# Side-chain preferences of a nanobody against a bacterial DUF1653 protein

## The starting interface

The starting design is a nanobody that meets its target, a bacterial DUF1653 domain-containing protein, with all three CDR loops. All structures and binding changes described here come from computation, and none has been observed experimentally.

Target sequence: MNCKRTIMQGQKYRHFKGKEYLVLYIAKHSETLEDLVVYQALYGERGIWVRPLEMFIEQVELEGRLVNRFEEL

Starting nanobody: QVQLVESGGGLVQAGASLRLSCAASGSIDIDDIYAVGWYRQAPGKQRELVAAIGSYRGRINYADSVKGRFTISRDRAKNMVYLQMNSLKPEDTAVYYCNFKFEYPGSASESWGQGTQVTVSS

The predicted pose of the binder on its target:
Amino acid sequence: MNCKRTIMQGQKYRHFKGKEYLVLYIAKHSETLEDLVVYQALYGERGIWVRPLEMFIEQVELEGRLVNRFEEL
Amino acid sequence: QVQLVESGGGLVQAGASLRLSCAASGSIDIDDIYAVGWYRQAPGKQRELVAAIGSYRGRINYADSVKGRFTISRDRAKNMVYLQMNSLKPEDTAVYYCNFKFEYPGSASESWGQGTQVTVSS
Repeated sequence: MNCKRTIMQGQKYRHFKGKEYLVLYIAKHSETLEDLVVYQALYGERGIWVRPLEMFIEQVELEGRLVNRFEEL
Repeated sequence: QVQLVESGGGLVQAGASLRLSCAASGSIDIDDIYAVGWYRQAPGKQRELVAAIGSYRGRINYADSVKGRFTISRDRAKNMVYLQMNSLKPEDTAVYYCNFKFEYPGSASESWGQGTQVTVSS
């Protein structure tokens, strides 16, 4: 794979379950040095979540097809 | 934790039918499940998808090798997943595994059963 998705602070994304999120920060894990995406739900109590960047940008198998976990809005 | 128990496997002749069942138990929030399915692994081969149902739109996908012969179904109220296998062939011989996939706001996980053996003699 020779294409990397760029995740931008301040940009909105739609999770494959249909909910929307705002990326607040890109951070580094202090021990592993992996990039982490810090993002906020745009629904409910607007909780703040974190995932490794690789997991944020990966594709998941949904109904037999590969889709992006988070899609740029 | 979620536990999956498969049943319904066995030894059958080519052309026969079997119905596999998968019972899910434990702490299950149905809203966290985004896909359920059946996978199989034959000796010396990698585990491969057989059939899957998406939880949100209910779209069903089958491996090409089983289309028209196998039917996946789900009973959401009972947390059961089924695989009706018709017109079985020797190449369907494998251990069949049930799989539930979960998506949470900040994480993902999946559960696998221990498998049920299906053996199809020619």

Residues are numbered sequentially along each chain, not by an antibody scheme. In CDR3, E103 lies against target H15, F16 and K17 and forms salt bridges with target R51 and R69, while the backbone of Y104, P105 and S107 hydrogen-bonds to target R51. CDR1 reaches target F16, K17 and L62, and CDR2 touches target K17 and runs alongside target E63.

Each variant makes one swap in the template, the best nanobody design up to that point.

## CDR3 and CDR1 on the target's nonpolar side chains

The first variant, A108R, replaces a CDR3 alanine that only grazes target R51, M55 and R69. Predicted binding is essentially unchanged, and the template keeps alanine. The arginine rests on target M55 and forms a salt bridge with target E58, but it also approaches the positive target R69, so repulsion may cancel the gain.

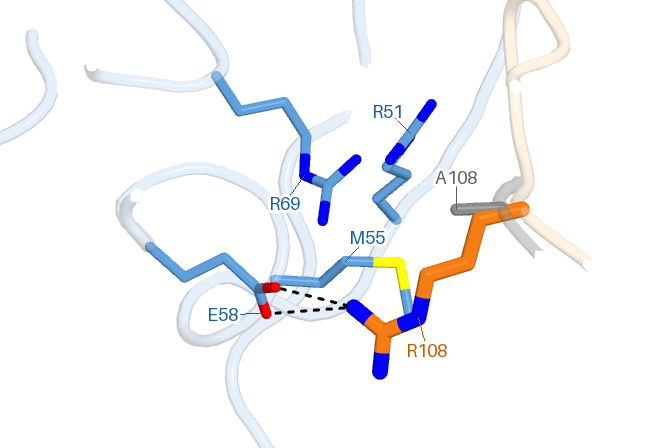
A108R beside target R51, M55, E58 and R69, with the old side chain in gray, the new one in orange and target residues in blue. The close-ups each come from a single predicted structure, whose polar contacts are dashed; the text goes by what most predictions agree on, which may be fewer bonds.

P105G removes a CDR3 proline that lies against target W49 and makes backbone hydrogen bonds to target Y39 and R51. The variant ranks worse and is set aside. It cannot be placed reliably on the target, so its contacts are unknown, but glycine plausibly gives up both the ring's nonpolar surface and its restraint on the loop.

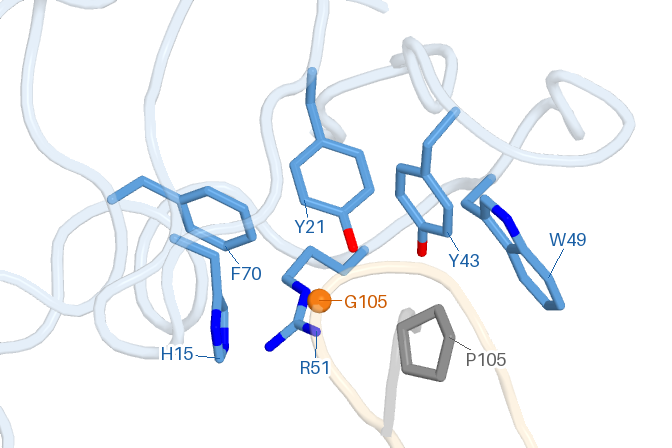
P105G with target residues including Y21, Y43, W49 and R51.

In CDR1, Y34E puts a carboxylate where a tyrosine covers target F16 and L62. This is predicted to impair binding, and tyrosine stays. No dependable arrangement of the complex emerges, though a charged group would likely be a poor partner for that hydrophobic patch.

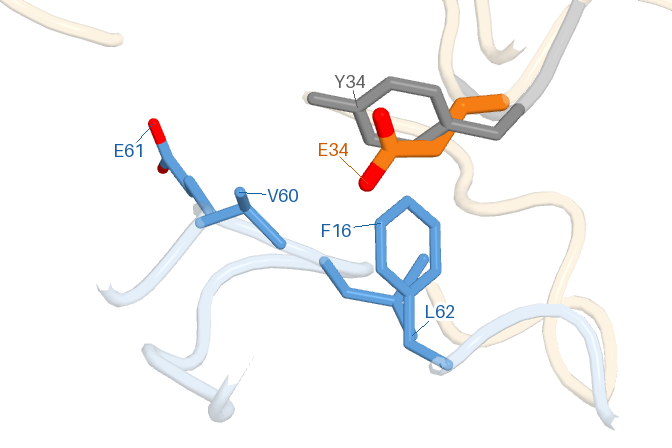
Y34E, laid onto the earlier design's pose, with target F16, V60, E61 and L62.

## CDR2 along target L62 to G64

N61L exchanges a CDR2 asparagine in marginal contact with target E63 and G64 for leucine. It ranks better and becomes the template. The leucine settles against both target residues, although binder Y56 loses its contact with target K17. A nonpolar side chain probably fits against the glycine and the glutamate's methylene groups at a lower desolvation cost than an amide.

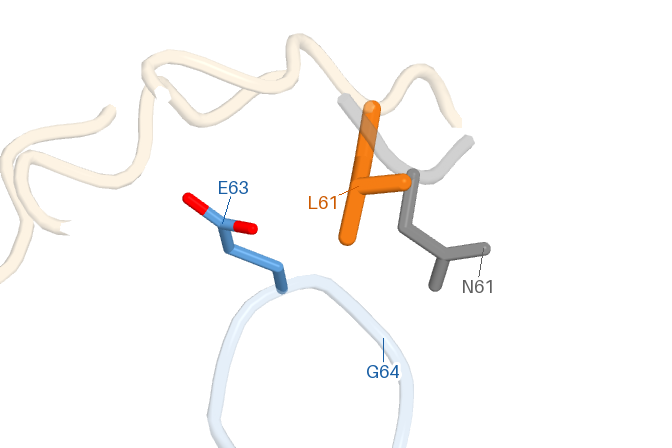
N61L next to target E63 and G64.

Binder Y56 now leans on target L62, and Y56I trades its ring for a branched aliphatic group. The swap is predicted to improve binding and joins N61L in the template. Isoleucine touches target K17 as well as L62, which suggests that its compact shape fits better between the leucine and the lysine's hydrocarbon stem.

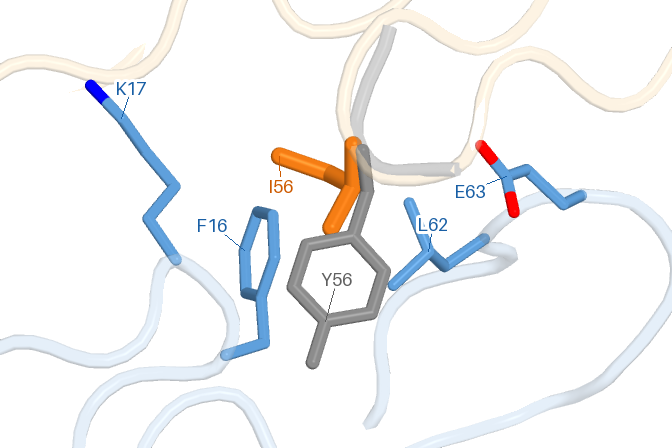
Y56I among target F16, K17, L62 and E63.

I56T replaces that isoleucine, lodged against target K17 and L62, with a smaller, polar residue that is also β-branched. The variant ranks far worse, so isoleucine remains. Threonine only brushes target F16, L62 and E63, and target E63 loses its hydrogen bonds with the backbone of binder R57 and G58, along with its contact with binder L61. Together, tyrosine, isoleucine and threonine suggest that well-fitted nonpolar bulk here holds the rest of CDR2 in place.

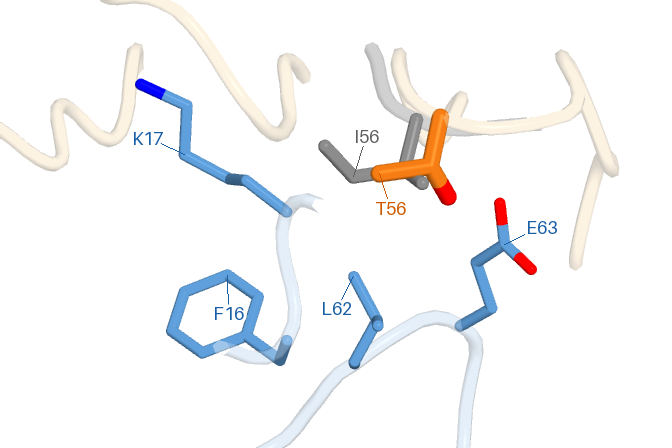
I56T among target F16, K17, L62 and E63.

## CDR3 beside target R51, and CDR1 beside target K17

S107Q lengthens a CDR3 serine whose backbone hydrogen-bonds to target R51. It is expected to hurt binding severely and is not kept. Glutamine makes the same backbone bond, so the contacts do not explain the loss.

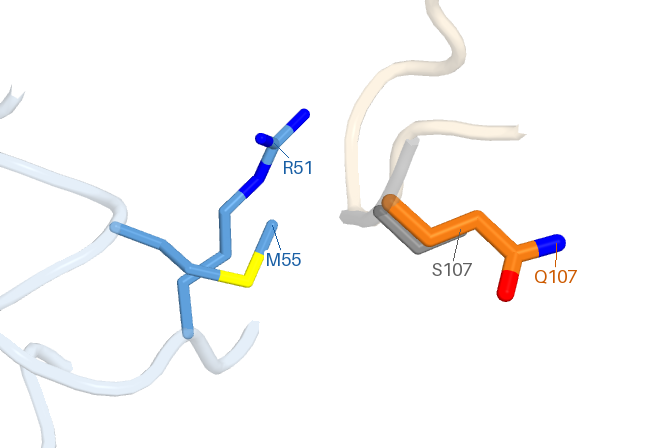
S107Q with target R51 and M55.

G106S adds a side chain to the neighbouring glycine, which skims target Y39, W49, V50 and R51. Predicted binding falls sharply, and the template retains glycine. Serine gains contact with target W49, but the backbone bond from binder S107 to target R51 disappears. Even a small side chain may push this stretch out of register.

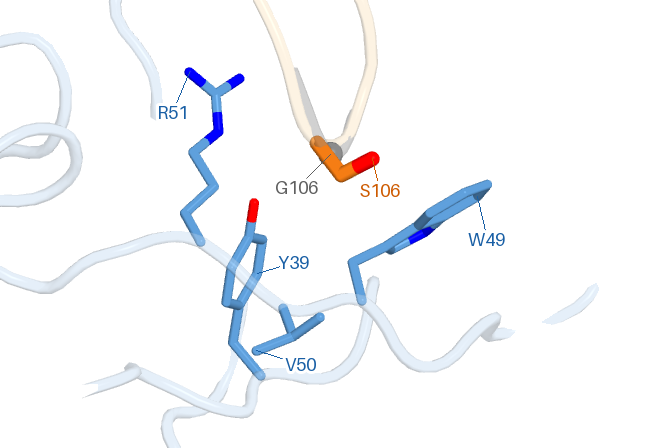
G106S with target Y39, W49, V50 and R51.

In CDR1, D32Q neutralizes and extends an aspartate that has only slight contact with target K17. This variant ranks worse and is dropped. Glutamine does hydrogen-bond to the lysine, but a neutral bond may not repay the lost attraction between opposite charges. Elsewhere, binder Y34 gains contact with target L62 and binder G58 loses its backbone bond to target E63, so the cause need not be local.

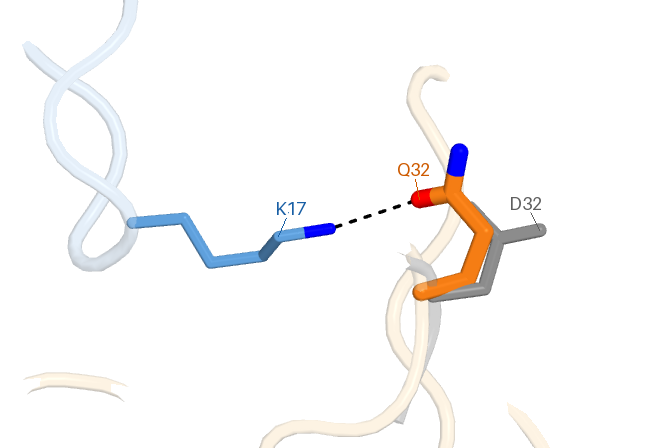
D32Q near target K17.

## CDR2 near target E63, and CDR3 at target W49

G54I introduces a bulky side chain at a CDR2 glycine that scarcely reaches target E63. It is predicted to impair binding greatly, and glycine stays. The isoleucine presses on target E63 and the surroundings rearrange: binder Y34 leaves target V60 for L62 and bonds to the backbone of target E61, while binder I56 gains target F16. Binder G58, however, loses its backbone bond to target E63. The added contacts seem to come at the price of distorting the loop.

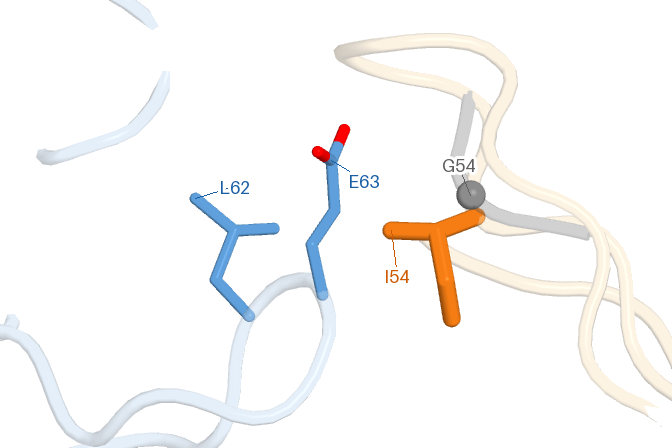
G54I beside target L62 and E63.

G54R puts a long, flexible, positive side chain on the same glycine at the edge of target E63. It too ranks far worse and is discarded. The variant has no trustworthy placement on the target. That two such different residues both fare badly suggests that the position lacks room or needs glycine's backbone freedom.

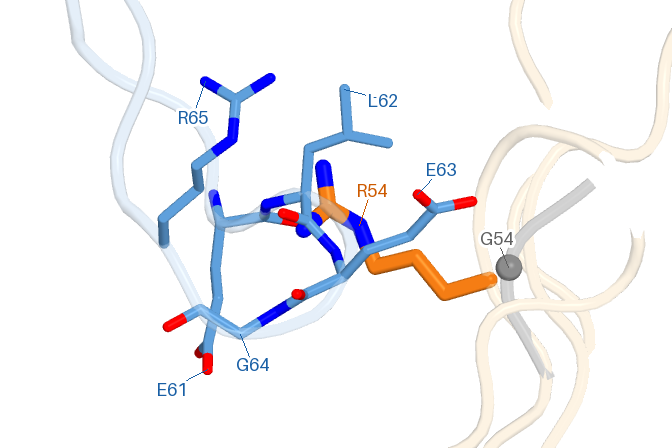
G54R, laid onto the earlier design's pose, with target E61 through R65.

One position along, S55H substitutes an imidazole ring for the hydroxyl of a serine in faint contact with target E63. The ranking hardly moves, and the template is unchanged. Histidine engages that glutamate no more than serine does, so this side chain probably contributes little to the interface.

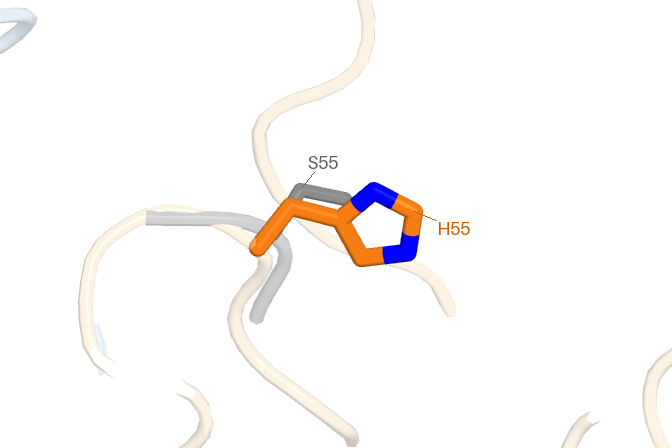
S55H, with no target residue close enough to be drawn.

Back in CDR3, P105R replaces the proline, which in this template rests on target W49 and bonds through its backbone to target Y39. The swap is expected to hurt binding badly, and proline is retained. As with glycine, the modelled complex is too uncertain to read. Neither removing the side chain nor enlarging it substitutes for proline, which points to the ring's shape and rigidity.

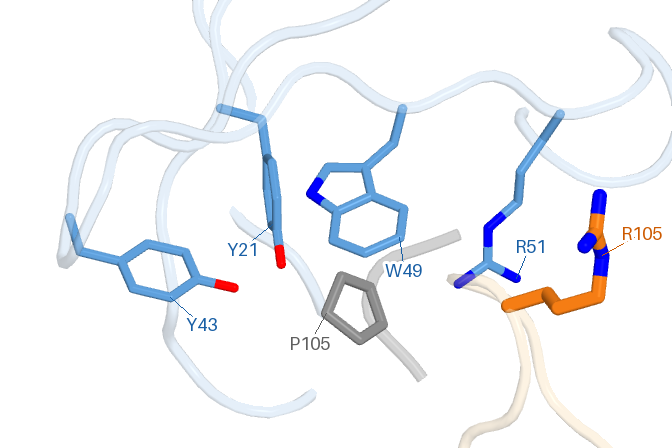
P105R, laid onto the earlier design's pose, with target Y21, Y43, W49 and R51.

## CDR2 facing target E63 and R65

R57E reverses the charge of a CDR2 arginine that lies against target E63, bonds to it through the backbone and sits near the positive target R65. The variant ranks better and becomes the template. Glutamate keeps the backbone bond and forms a salt bridge with target R65, while binder R59 gains hydrogen bonds to target E63. Turning repulsion into attraction, together with those added bonds, apparently outweighs the lost packing and the new proximity to the negative target E63.

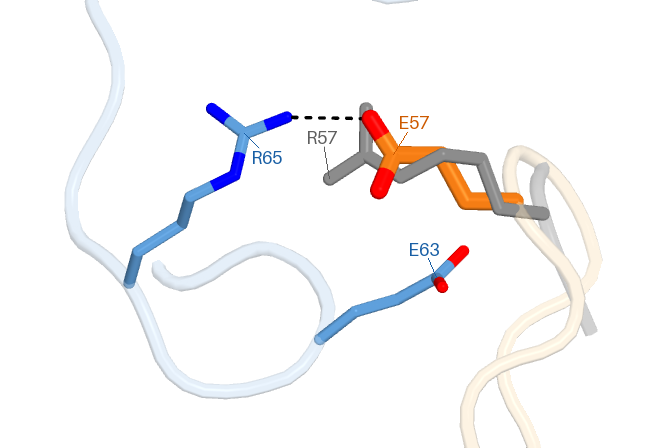
R57E with target E63 and R65.

G58P places proline at the adjacent glycine, whose backbone hydrogen-bonds to target E63. A large loss of binding is predicted, and the swap is not carried forward. Proline makes no lasting contact with the target. Binder I56 loses its hold on target L62 and its backbone bond to target E63, and binder D32 loses the salt bridge it now makes with target K17. New contacts from binder Y34 to target L62 and binder I56 to target F16 do not compensate. Proline has no amide hydrogen to donate and restricts the backbone, so it probably reshapes the loop.

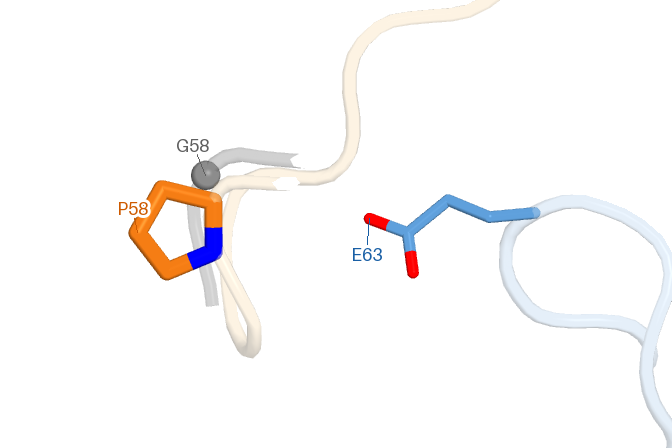
G58P near target E63.

## Side chains at the margins of CDR1 and CDR3

D31S removes the charge from a CDR1 residue whose backbone hydrogen-bonds to target K17. It is expected neither to help nor to hurt, so aspartate stays. Serine preserves the bond, consistent with a contact that depends little on the side chain.

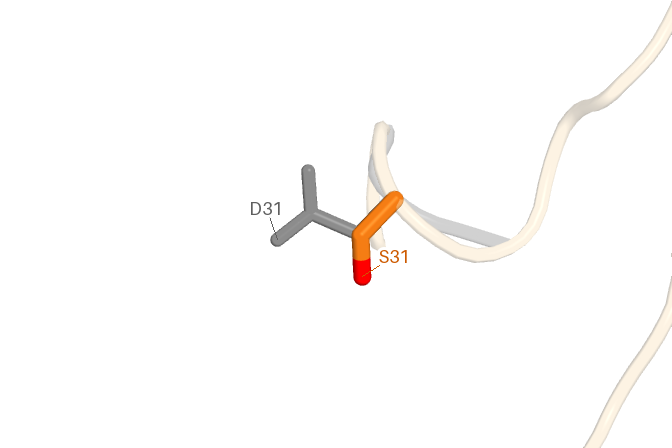
D31S, with no target residue within drawing range.

F102L replaces a CDR3 phenylalanine that has no persistent contact with the target. The variant ranks level with the template and is not adopted. Leucine likewise stays clear of the target and presumably serves any structural role about as well.

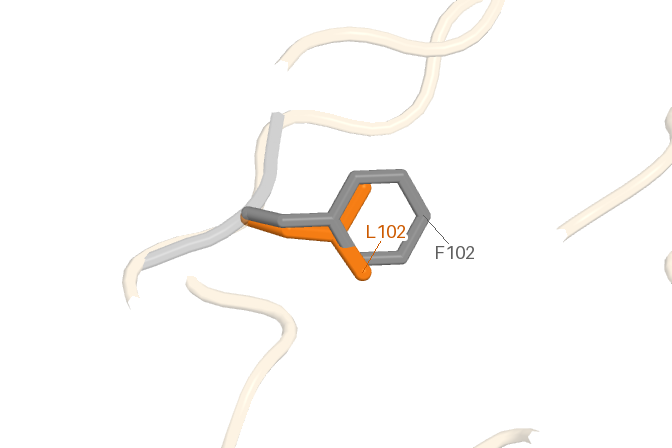
F102L, with no target residue near enough to show.

## The interface as a whole

The best design carries N61L, Y56I and R57E, all in the CDR2 region. It ranks far better than the starting nanobody, and its interface is predicted with confidence.

Final nanobody: QVQLVESGGGLVQAGASLRLSCAASGSIDIDDIYAVGWYRQAPGKQRELVAAIGSIEGRILYADSVKGRFTISRDRAKNMVYLQMNSLKPEDTAVYYCNFKFEYPGSASESWGQGTQVTVSS

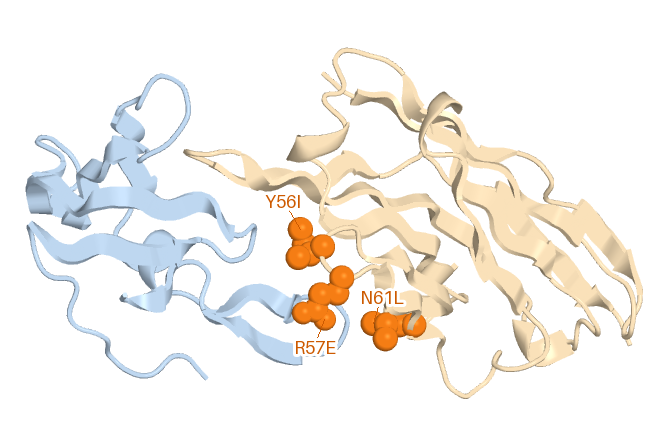
The whole final complex, with the target in pale blue, the binder in pale orange and the side chains that differ from the start as orange spheres.

The predictions favor a binder that combines backbone hydrogen bonds with closely fitted nonpolar side chains. In CDR3, they favor proline at 105 against target W49, glycine at 106 and serine at 107, with the backbone bonded to target Y39 and R51. Binder E103 appears central, pairing with target R51 and R69, although no variant tests it. In CDR1, they favor tyrosine at 34 over target F16 and V60, and an acidic residue at 32 near target K17.

In CDR2, where the backbone from 56 to 59 bonds to target E63, the preferred side chains are a compact hydrophobic one at 56, an acidic one at 57 facing target R65, and leucine at 61, with glycine kept at 54 and 58. The swaps at binder positions 31, 55, 102 and 108 make little predicted difference. The predictions weigh against replacing the glycines at 54, 58 and 106 or the proline at 105, lengthening residue 107, and putting a charge at 34 or a small polar group at 56. A new contact is not expected to help when it costs the backbone bonds to target E63 or R51.